The target was a Neisseria protein containing an NlpE C-terminal OB domain. The binding site covered a set of β-strands, their surrounding loops and short helical stretches, and the binder was a nanobody.

Target sequence: MNFKNILAACCCVWLFGCAQDMNTASSAESDTATYPKSVLGLYTYGHEVSVFEPCGQSFAWWMSGAENVMQPLIAASTAWMDKKQQPYQPVLARLVVGKPVKATEGFPADYDGAVTVEKIEALFADQQVCPANV

Starting nanobody: QVQLVEYGGGSVQAGGYLRLSCVASGSISGIRTMGWYRQAPGKERELVASIFLPRAKYYADSVKGRFTISRDNAKNTVYLQMNSLKPEDTAVYYCAALRYQYDPNYYWGQGTQVTVSS

The predicted pose of the binder on its target:
């Protein structure tokens, strides 16, 4: 049996939303794919762009979702573009996102993955940067 | 700390062309947006073209179809190809970059003069 050998394999590869599991560092404890999950990051909307960048990370995801969830995010990013007269303006948000998948076509394929946003936990429409402690 | 240096400015006759380049150096990780702005005498600085890395692009209406922004594969240099130049394009051209997660302010080059005579 060993249930632990079989079941321990269930967790490890998929995403590094928690990176390499924060406590044991062993690669066997690498992040479990525990999606959907809450992620703090910067959302940018514009011509050819719908991109979510988790704070503290160097990768970026293409993001899509239902219109009622996307619309407040698009509006906040666009409001900054209008205010600054500069395209591609990020806005800080905490979002529940689904599992990232690698896209093979279109603009989503330019990014480290594509996610679907499921809900907005918080939209910090007046903030354009990540907090220093993330 | 990011440093931006522009190259390729100069004087040309209307209908001519120029190619500007902008080389970024220093702490360039995390740059997501780069662009070209210009400022003519007595006017406010205005956006000309912007690129959201890796390749999404935006152009001001006044230059669309005449100017092309691009980036080389090394990711440290951004170009502005300016074709069919008009006297109204006369300005100091500035390269700009945004390091997105921690600094809400743009980094700016010192600018390069473009002069288009009729």
């Amino acid at each position: 049996m060993n249930f632990k050998n079989i079941l321990a394999a269930c967790c490890c590869v998929w995403l590094f939303g928690c990176a390499q599991d924060m406590n044991t560092a062993s690669s066997a404890e690498s992040d479990t794919a525990t999606y959907p999950k809450s992620v703090l990051g910067l959302y940018t909307y514009g011509h050819e762009v719908s991109v979510f960048e988790p704070c503290g990370q160097s990768f970026a995801w293409w993001m899509s979702g239902a219109e009622n969830v996307m619309q407040p995010l698009i509006a906040a990013s666009t409001a900054w573009m209008d205010k600054k007269q500069q395209p591609y303006q990020p806005v800080l948000a905490r979002l529940v996102v689904g599992k990232p998948v690698k896209a093979t076509e279109g603009f989503p394929a330019d990014y480290d993955g594509a996610v679907t946003v499921e809900k907005i936990e918080a939209l910090f429409a007046d903030q354009q940067v990540c907090p220093a402690n993330v | 700390q990011v440093q931006l240096v522009e190259y390729g400015g100069g004087s040309v006759q209307a209908g001519g062309y120029l190619r500007l380049s902008c080389v970024a150096s220093g702490s360039i990780s995390g740059i997501r947006t780069m662009g070209w702005y210009r400022q003519a005498p007595g006017k406010e600085r205005e956006l000309v073209a912007s690129i959201f890395l890796p390749r999404a692009k935006y152009y001001a209406d006044s230059v669309k179809g005449r100017f092309t922004i691009s980036r080389d594969n090394a990711k440290n240099t951004v170009y502005l190809q300016m074709n069919s130049l008009k006297p109204e394009d006369t300005a100091v051209y500035y390269c700009a970059a945004l390091r997105y997660q921690y600094d809400p302010n743009y980094y700016w080059g010192q600018g390069t003069q473009v002069t288009v005579s009729s």

Residues are numbered sequentially along each chain, not by an antibody scheme. All structures and binding outcomes here were predicted by computer, and none was measured. Each trial mutated the baseline, meaning the best design up to that point, and was compared with it. Mutated positions always belong to the binder.

Trial 1 was p.Phe52Leu. In CDR2, Phe52 lay against the target's Thr44, Val49, Val51 and Tyr88. The predicted interface after the mutation was much less stable. Leucine kept Val49 and Tyr88 but lost Thr44 and Val51, and new hydrogen bonds elsewhere did not compensate. A branched aliphatic side chain probably covered this largely hydrophobic patch less well than a flat ring.

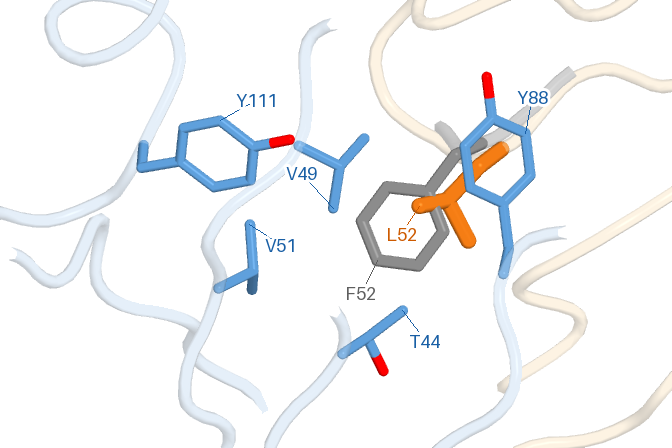
The p.Phe52Leu mutation near target Thr44, Val49, Val51 and Tyr88, with the old side chain gray, the new one orange and target residues blue. These views use one predicted model apiece and draw its polar contacts as dashes; the text counts only contacts that most of the models share.

Trial 2, p.Phe52Met, put a flexible chain in place of the same ring. The computed binding outcome was a loss against the baseline. Methionine reached the target's Thr44, Val49 and Tyr88 but missed Val51, suggesting that hydrophobicity alone could not replace the ring's shape.

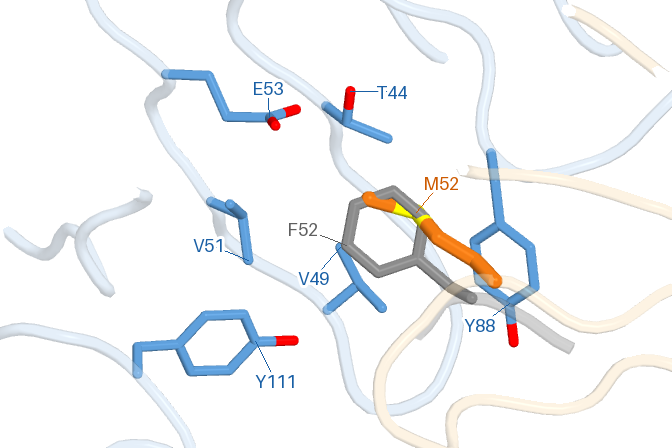
The p.Phe52Met mutation with target Thr44, Val49, Val51 and Tyr88.

Trial 3, p.Phe52Tyr, added a hydroxyl to that ring. The model suggested that affinity stayed about where it was, and phenylalanine was kept. Tyrosine preserved the original packing and also touched the target's Tyr111. The ring seemed to be what mattered, with the hydroxyl merely tolerated.

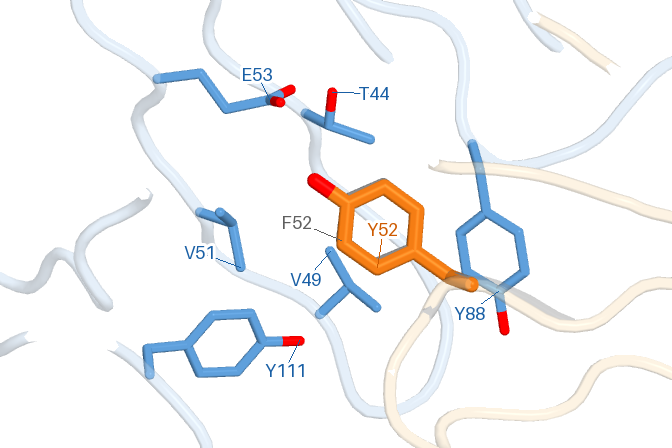
The p.Phe52Tyr mutation with target Thr44, Val49, Val51, Tyr88 and Tyr111.

Trial 4, p.Phe52Ser, set a small polar residue over the same patch. Carrying it, the binder was predicted to bind worse than the baseline. Serine only grazed the target's Tyr88, and the pose shifted, bringing binder Leu53 onto target Thr44 and Val51. This partial refilling may explain why serine cost less than leucine.

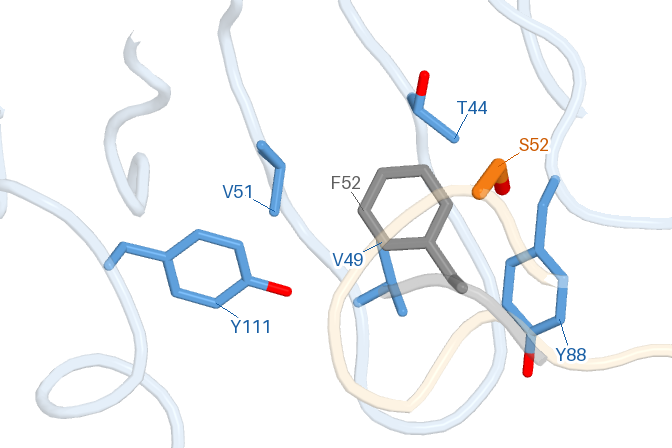
The p.Phe52Ser mutation with target Thr44, Val49, Val51 and Tyr88.

Trial 5 was p.Tyr58Pro/p.Tyr102Gly. Tyr58 in CDR2 rested on the target's Pro87 and Tyr88, while Tyr102 in CDR3 brushed its Gly56 and Val129 to Pro131. For predicted binding, the pair was strongly detrimental. The binder moved, Pro58 met target Glu48, Val49 and Tyr88, and Gly102 made almost no contact. Both mutations removed a ring and altered backbone flexibility, so either could have unseated the binder.

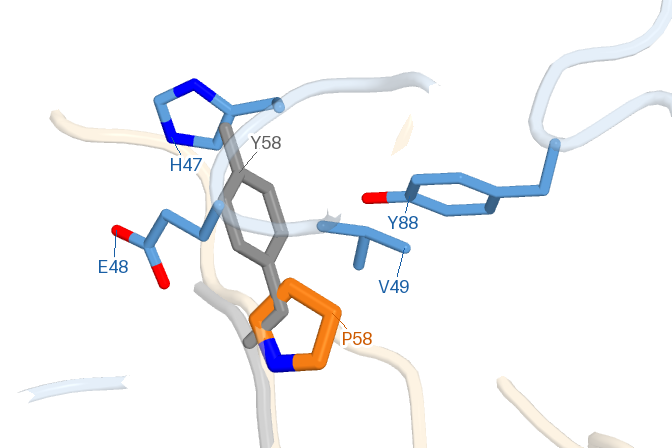
The p.Tyr58Pro mutation near target His47, Glu48, Val49 and Tyr88, with the old binder laid onto the new pose.

Trial 6 was p.Arg55Tyr, at a CDR2 residue that packed against the target's Asp110 and formed a salt bridge with it. The modelled interface was about as stable as before, and arginine stayed. Tyrosine kept the packing without the charge pair, which therefore seemed dispensable, as exposed salt bridges often are.

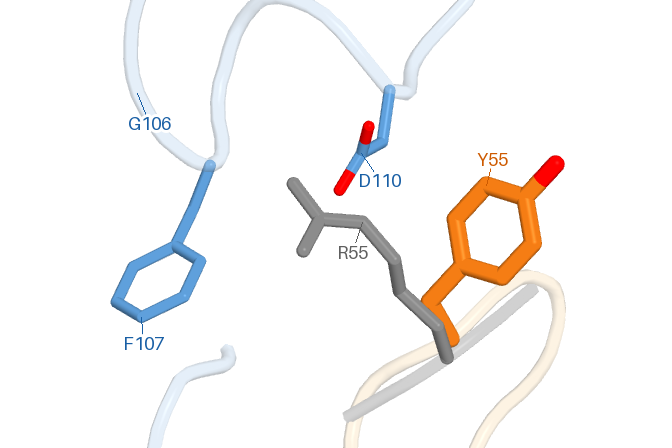
The p.Arg55Tyr mutation with target Gly106, Phe107 and Asp110.

Trial 7, p.Phe52Val, returned to the ring covering the target's Thr44, Val49, Val51 and Tyr88. The predicted outcome was a large loss. The model could not place this binder reliably, leaving no contacts to interpret. Short, β-branched valine was presumably unable to span the patch.

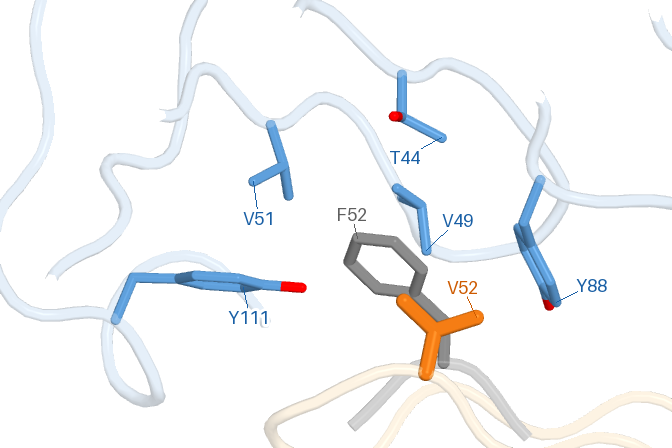
The p.Phe52Val mutation with target Thr44, Val49, Val51 and Tyr88.

Trial 8 was p.Pro54Lys. This CDR2 proline sat against the target's Asp110 and Tyr111. The model put affinity lower than before. Lysine lost Tyr111 and scarcely reached Asp110, despite their opposite charges. Proline's compact shape, or its restraint on the loop, probably offered more than a mobile positive charge.

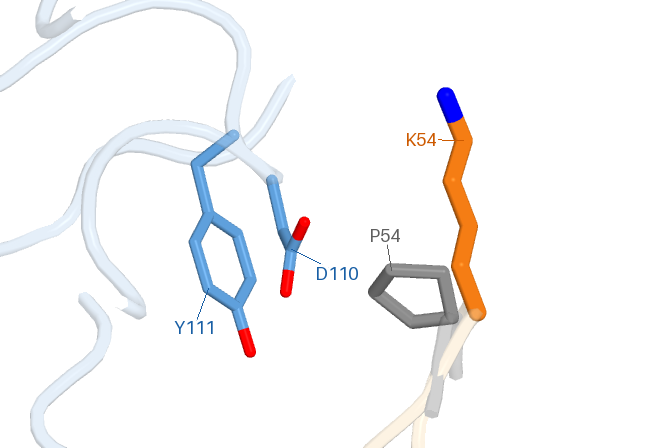
The p.Pro54Lys mutation with target Asp110 and Tyr111.

Trial 9 was p.Tyr100Arg/p.Tyr106Glu, both in CDR3. Tyr100 lay on the target's Leu42 and Glu53, and Tyr106 on its Gln86. With both mutations, the binder was expected to bind better, and it became the baseline. Arg100 found no stable partner, whereas Glu106 formed a salt bridge with target Lys84 and a hydrogen bond with Gln86. Binder Thr33 and Tyr102 also gained contacts. An acid suited that polar, basic spot and offered the likelier explanation, although neither mutation was tested alone.

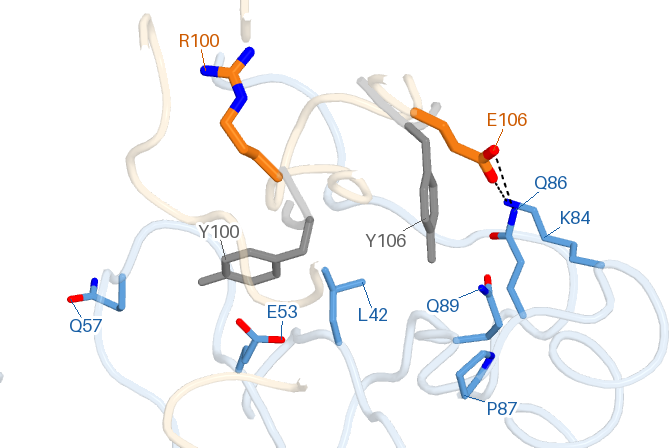
The p.Tyr100Arg/p.Tyr106Glu mutations with target Leu42, Glu53, Lys84 and Gln86.

Trial 10 was p.Arg100Val/p.Pro104Asp. Arg100 had no lasting contact, and Pro104, also in CDR3, touched the target's Val129. For computed binding, the pair was neutral and was not kept. Val100 packed against target Leu42 and Pro90, while Asp104 came away from Val129. Either the changes offset each other or neither position mattered much.

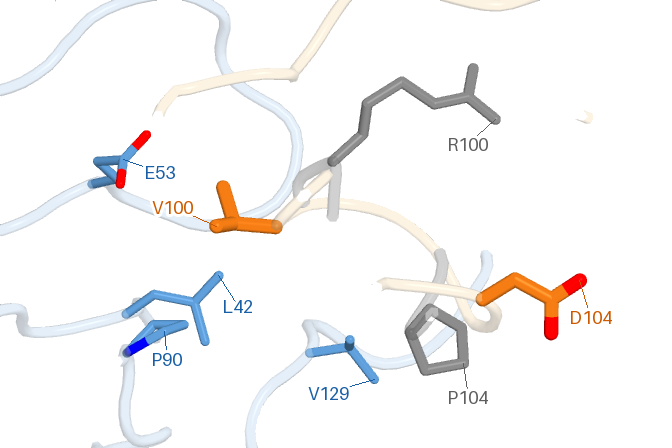
The p.Arg100Val/p.Pro104Asp mutations with target Leu42, Glu53, Pro90 and Val129.

Trial 11 was p.Tyr58Phe/p.Leu98His. Tyr58 rested on the target's Pro87 and Tyr88, and Leu98 in CDR3 just reached its Gln89. The predicted interface was about as stable as before, so the baseline stood. Phe58 retained the packing and added a backbone hydrogen bond to Tyr88, suggesting that the hydroxyl was unnecessary. His98 made no consistent contact, and binder Arg100 reached target Gln57 and Ser58.

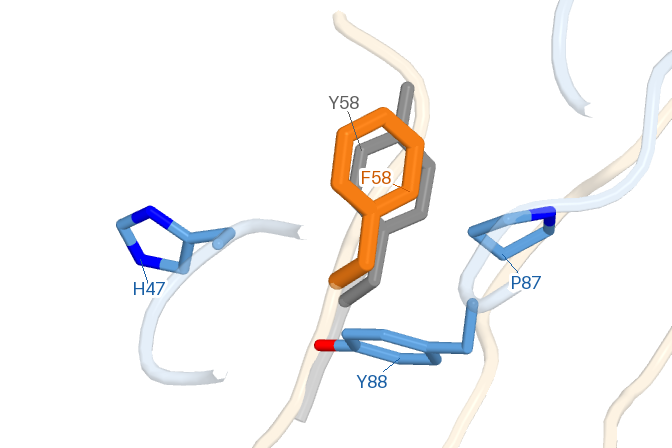
The p.Tyr58Phe mutation with target His47, Pro87 and Tyr88.

Trial 12 was p.Pro54Arg/p.Arg100Val, replacing the proline against the target's Asp110 and Tyr111 and the unpartnered arginine. The modelled outcome was a large loss. The pose changed, Arg54 only skimmed Asp110, and Val100 met target Leu42 and the Cys130 backbone. Since Val100 had been tolerated in trial 10 and lysine at 54 had not been in trial 8, losing the proline was the more probable cause.

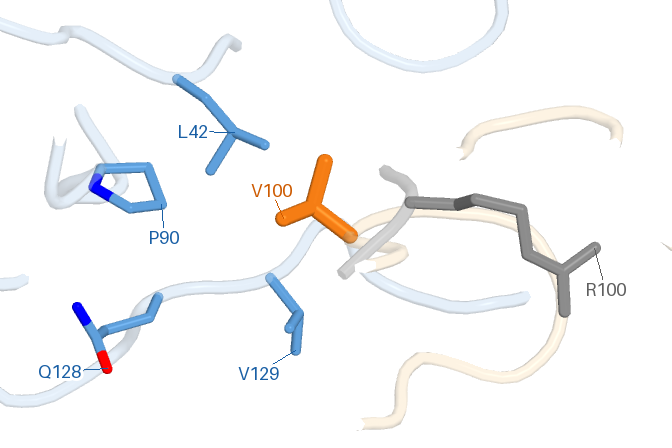
The p.Arg100Val mutation with target Leu42, Pro90, Gln128 and Val129.

Trial 13 was p.Phe52Asp. In this baseline, the ring touched the target's Tyr111 as well as Thr44, Val49, Val51 and Tyr88. The model suggested far lower affinity. Aspartate kept only Tyr88, and binder Arg55 lost its packing on target Phe107 and Asp110. Beyond removing the ring, the mutation likely imposed the cost of a charge against a mostly nonpolar surface.

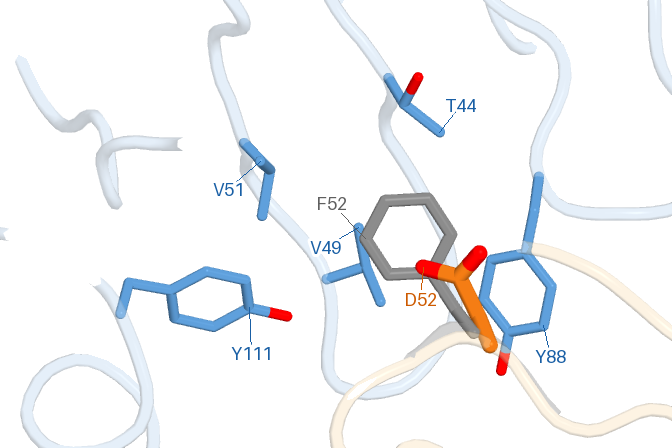
The p.Phe52Asp mutation with target Thr44, Val49, Val51, Tyr88 and Tyr111.

Trial 14 was p.Leu98Arg, at the leucine that had only slight contact with the target's Gln89. Carrying it, the binder was predicted to bind better and became the new baseline. Arg98 packed against target Pro90, a contact histidine had not made, so its long side chain may have helped through reach. Binder Arg100 engaged target Gln57 and Ser58, but that had also happened without benefit in trial 11. Arg98 also sat near the like-charged target Lys84, so the contacts explained the gain only partly.

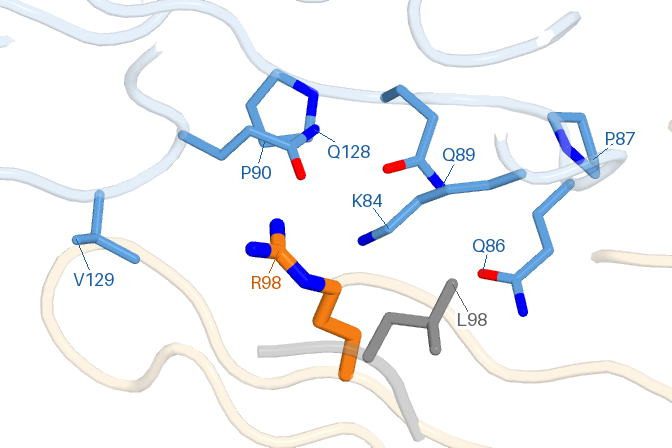
The p.Leu98Arg mutation with target Lys84, Gln86, Gln89 and Pro90.

Trial 15 was p.Phe52Tyr/p.Tyr102Phe. Phe52 covered its usual patch, while Tyr102 now lay on the target's Gly56, Cys130, Pro131 and Ala132 and hydrogen-bonded to the Gly56 backbone. For predicted binding, the pair was neutral and was not adopted. Tyr52 kept the same partners, and Phe102 lost only Ala132 and the hydrogen bond. At both positions, the ring appeared to matter more than the hydroxyl.

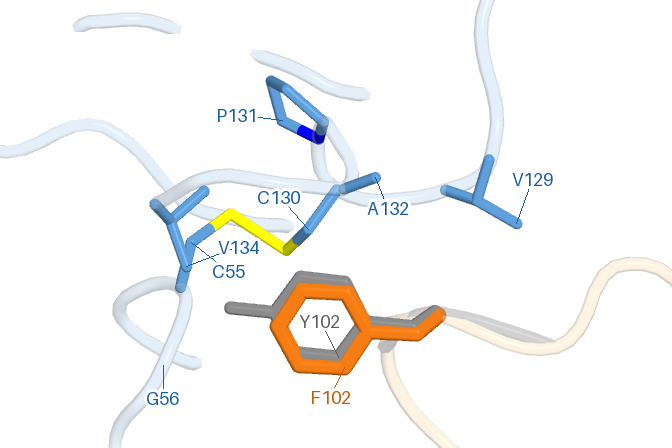
The p.Tyr102Phe mutation with target Gly56, Cys130, Pro131 and Ala132.

Trial 16 was p.Pro104Asn/p.Glu106Tyr. Pro104 touched the target's Val129, and Glu106 bonded with its Lys84 and Gln86. The computed interface was less stable. Asn104 still touched Val129, but the restored Tyr106 only packed against Gln86, giving up the salt bridge and hydrogen bond. This supported a role for Glu106, though the loss of proline could have contributed.

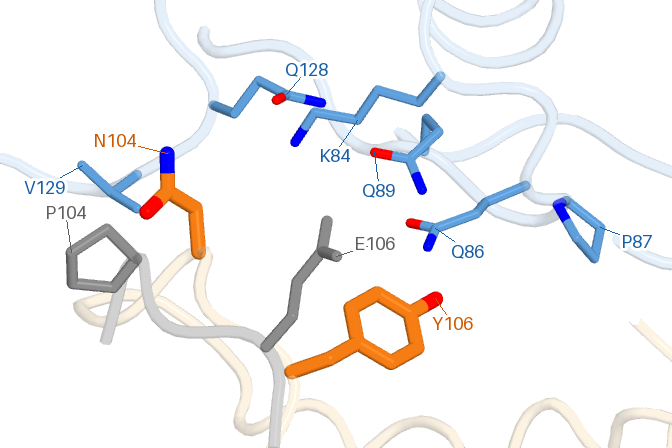
The p.Pro104Asn/p.Glu106Tyr mutations with target Lys84, Gln86 and Val129.

Trial 17 was p.Arg32Asn/p.Asp103Leu. Arg32 in CDR1 formed a salt bridge with the target's Glu53, and Asp103 in CDR3 grazed its Val129. The predicted outcome was a large loss, and no dependable pose emerged. Short, neutral asparagine could not have preserved the charge pair, making it a plausible cause, but Leu103 might also have disturbed CDR3.

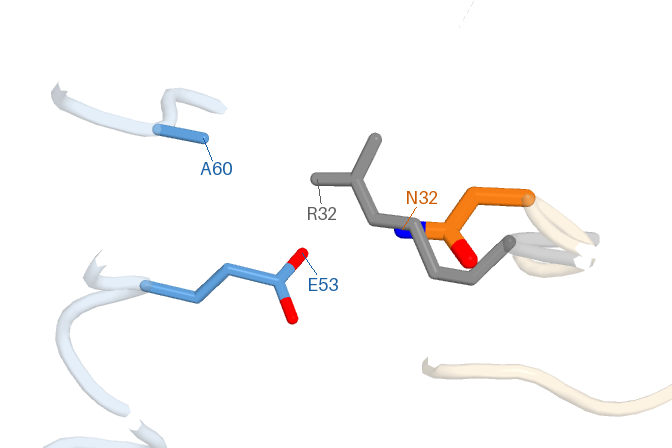
The p.Arg32Asn mutation near target Glu53 and Ala60, with the variant laid onto the baseline's pose.

Trial 18 was p.Tyr58Trp/p.Tyr102Arg. Tyr58 lay on the target's Pro87 and Tyr88, and Tyr102 on its Gly56 and Cys130 to Ala132. The model left affinity lower than before. Trp58 lost Pro87, while Arg102 gave up Gly56 and hydrogen-bonded to the backbone of target Pro131 and Val134. Binder Gln101 also came off target Leu42. Either larger side chain may have fitted less well than the ring it replaced.

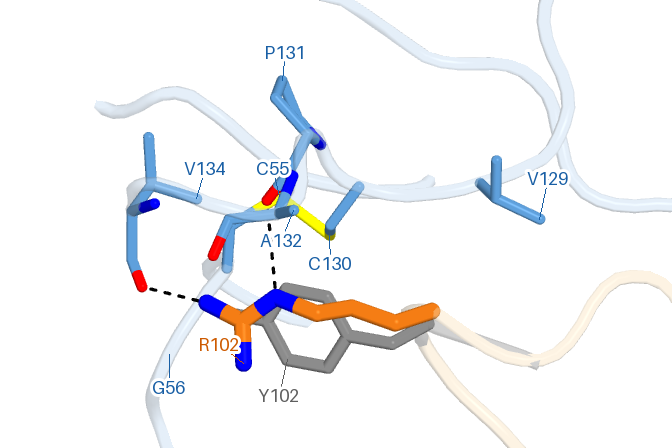
The p.Tyr102Arg mutation with target Gly56, Cys130, Pro131, Ala132 and Val134.

The best design overall came from trial 14 and carried p.Leu98Arg/p.Tyr100Arg/p.Tyr106Glu. It was predicted to bind far better than the starting nanobody, with a confidently modelled interface in which binder Arg100 also formed a salt bridge with target Glu53.

Final nanobody: QVQLVEYGGGSVQAGGYLRLSCVASGSISGIRTMGWYRQAPGKERELVASIFLPRAKYYADSVKGRFTISRDNAKNTVYLQMNSLKPEDTAVYYCAARRRQYDPNEYWGQGTQVTVSS

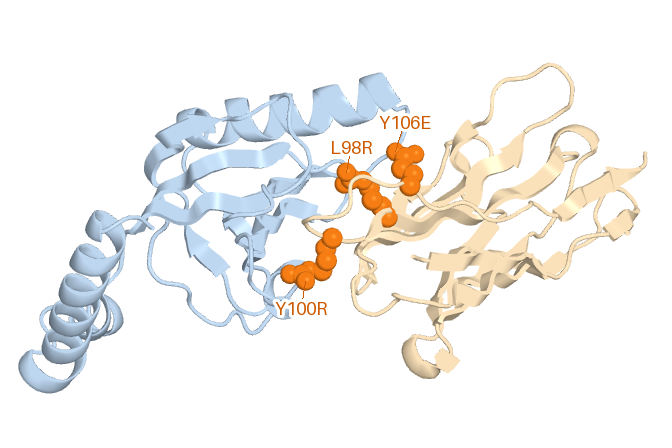
The whole final complex, with the target pale blue, the binder pale orange and the side chains that differ from the start as orange spheres.

Above all, the predictions favored phenylalanine or tyrosine at binder position 52, covering the target's Thr44, Val49, Val51 and Tyr88. They also favored proline at 54 against target Asp110 and Tyr111, and arginine at 98 reaching target Pro90. Paired mutations pointed less directly to glutamate at 106 for target Lys84 and Gln86, arginine at 32 for target Glu53, and tyrosine or phenylalanine at 58 and 102. Binder Gln101, hydrogen-bonded to the backbone of target Pro54, Gly56, Gln57 and Cys130, looked central but was never varied. Binder positions 55 and 100 appeared more permissive. The changes to avoid were non-aromatic residues at 52, long basic residues at 54 and, more tentatively, losing the charge at 32 or 106 or departing from a single aromatic ring at 58 and 102.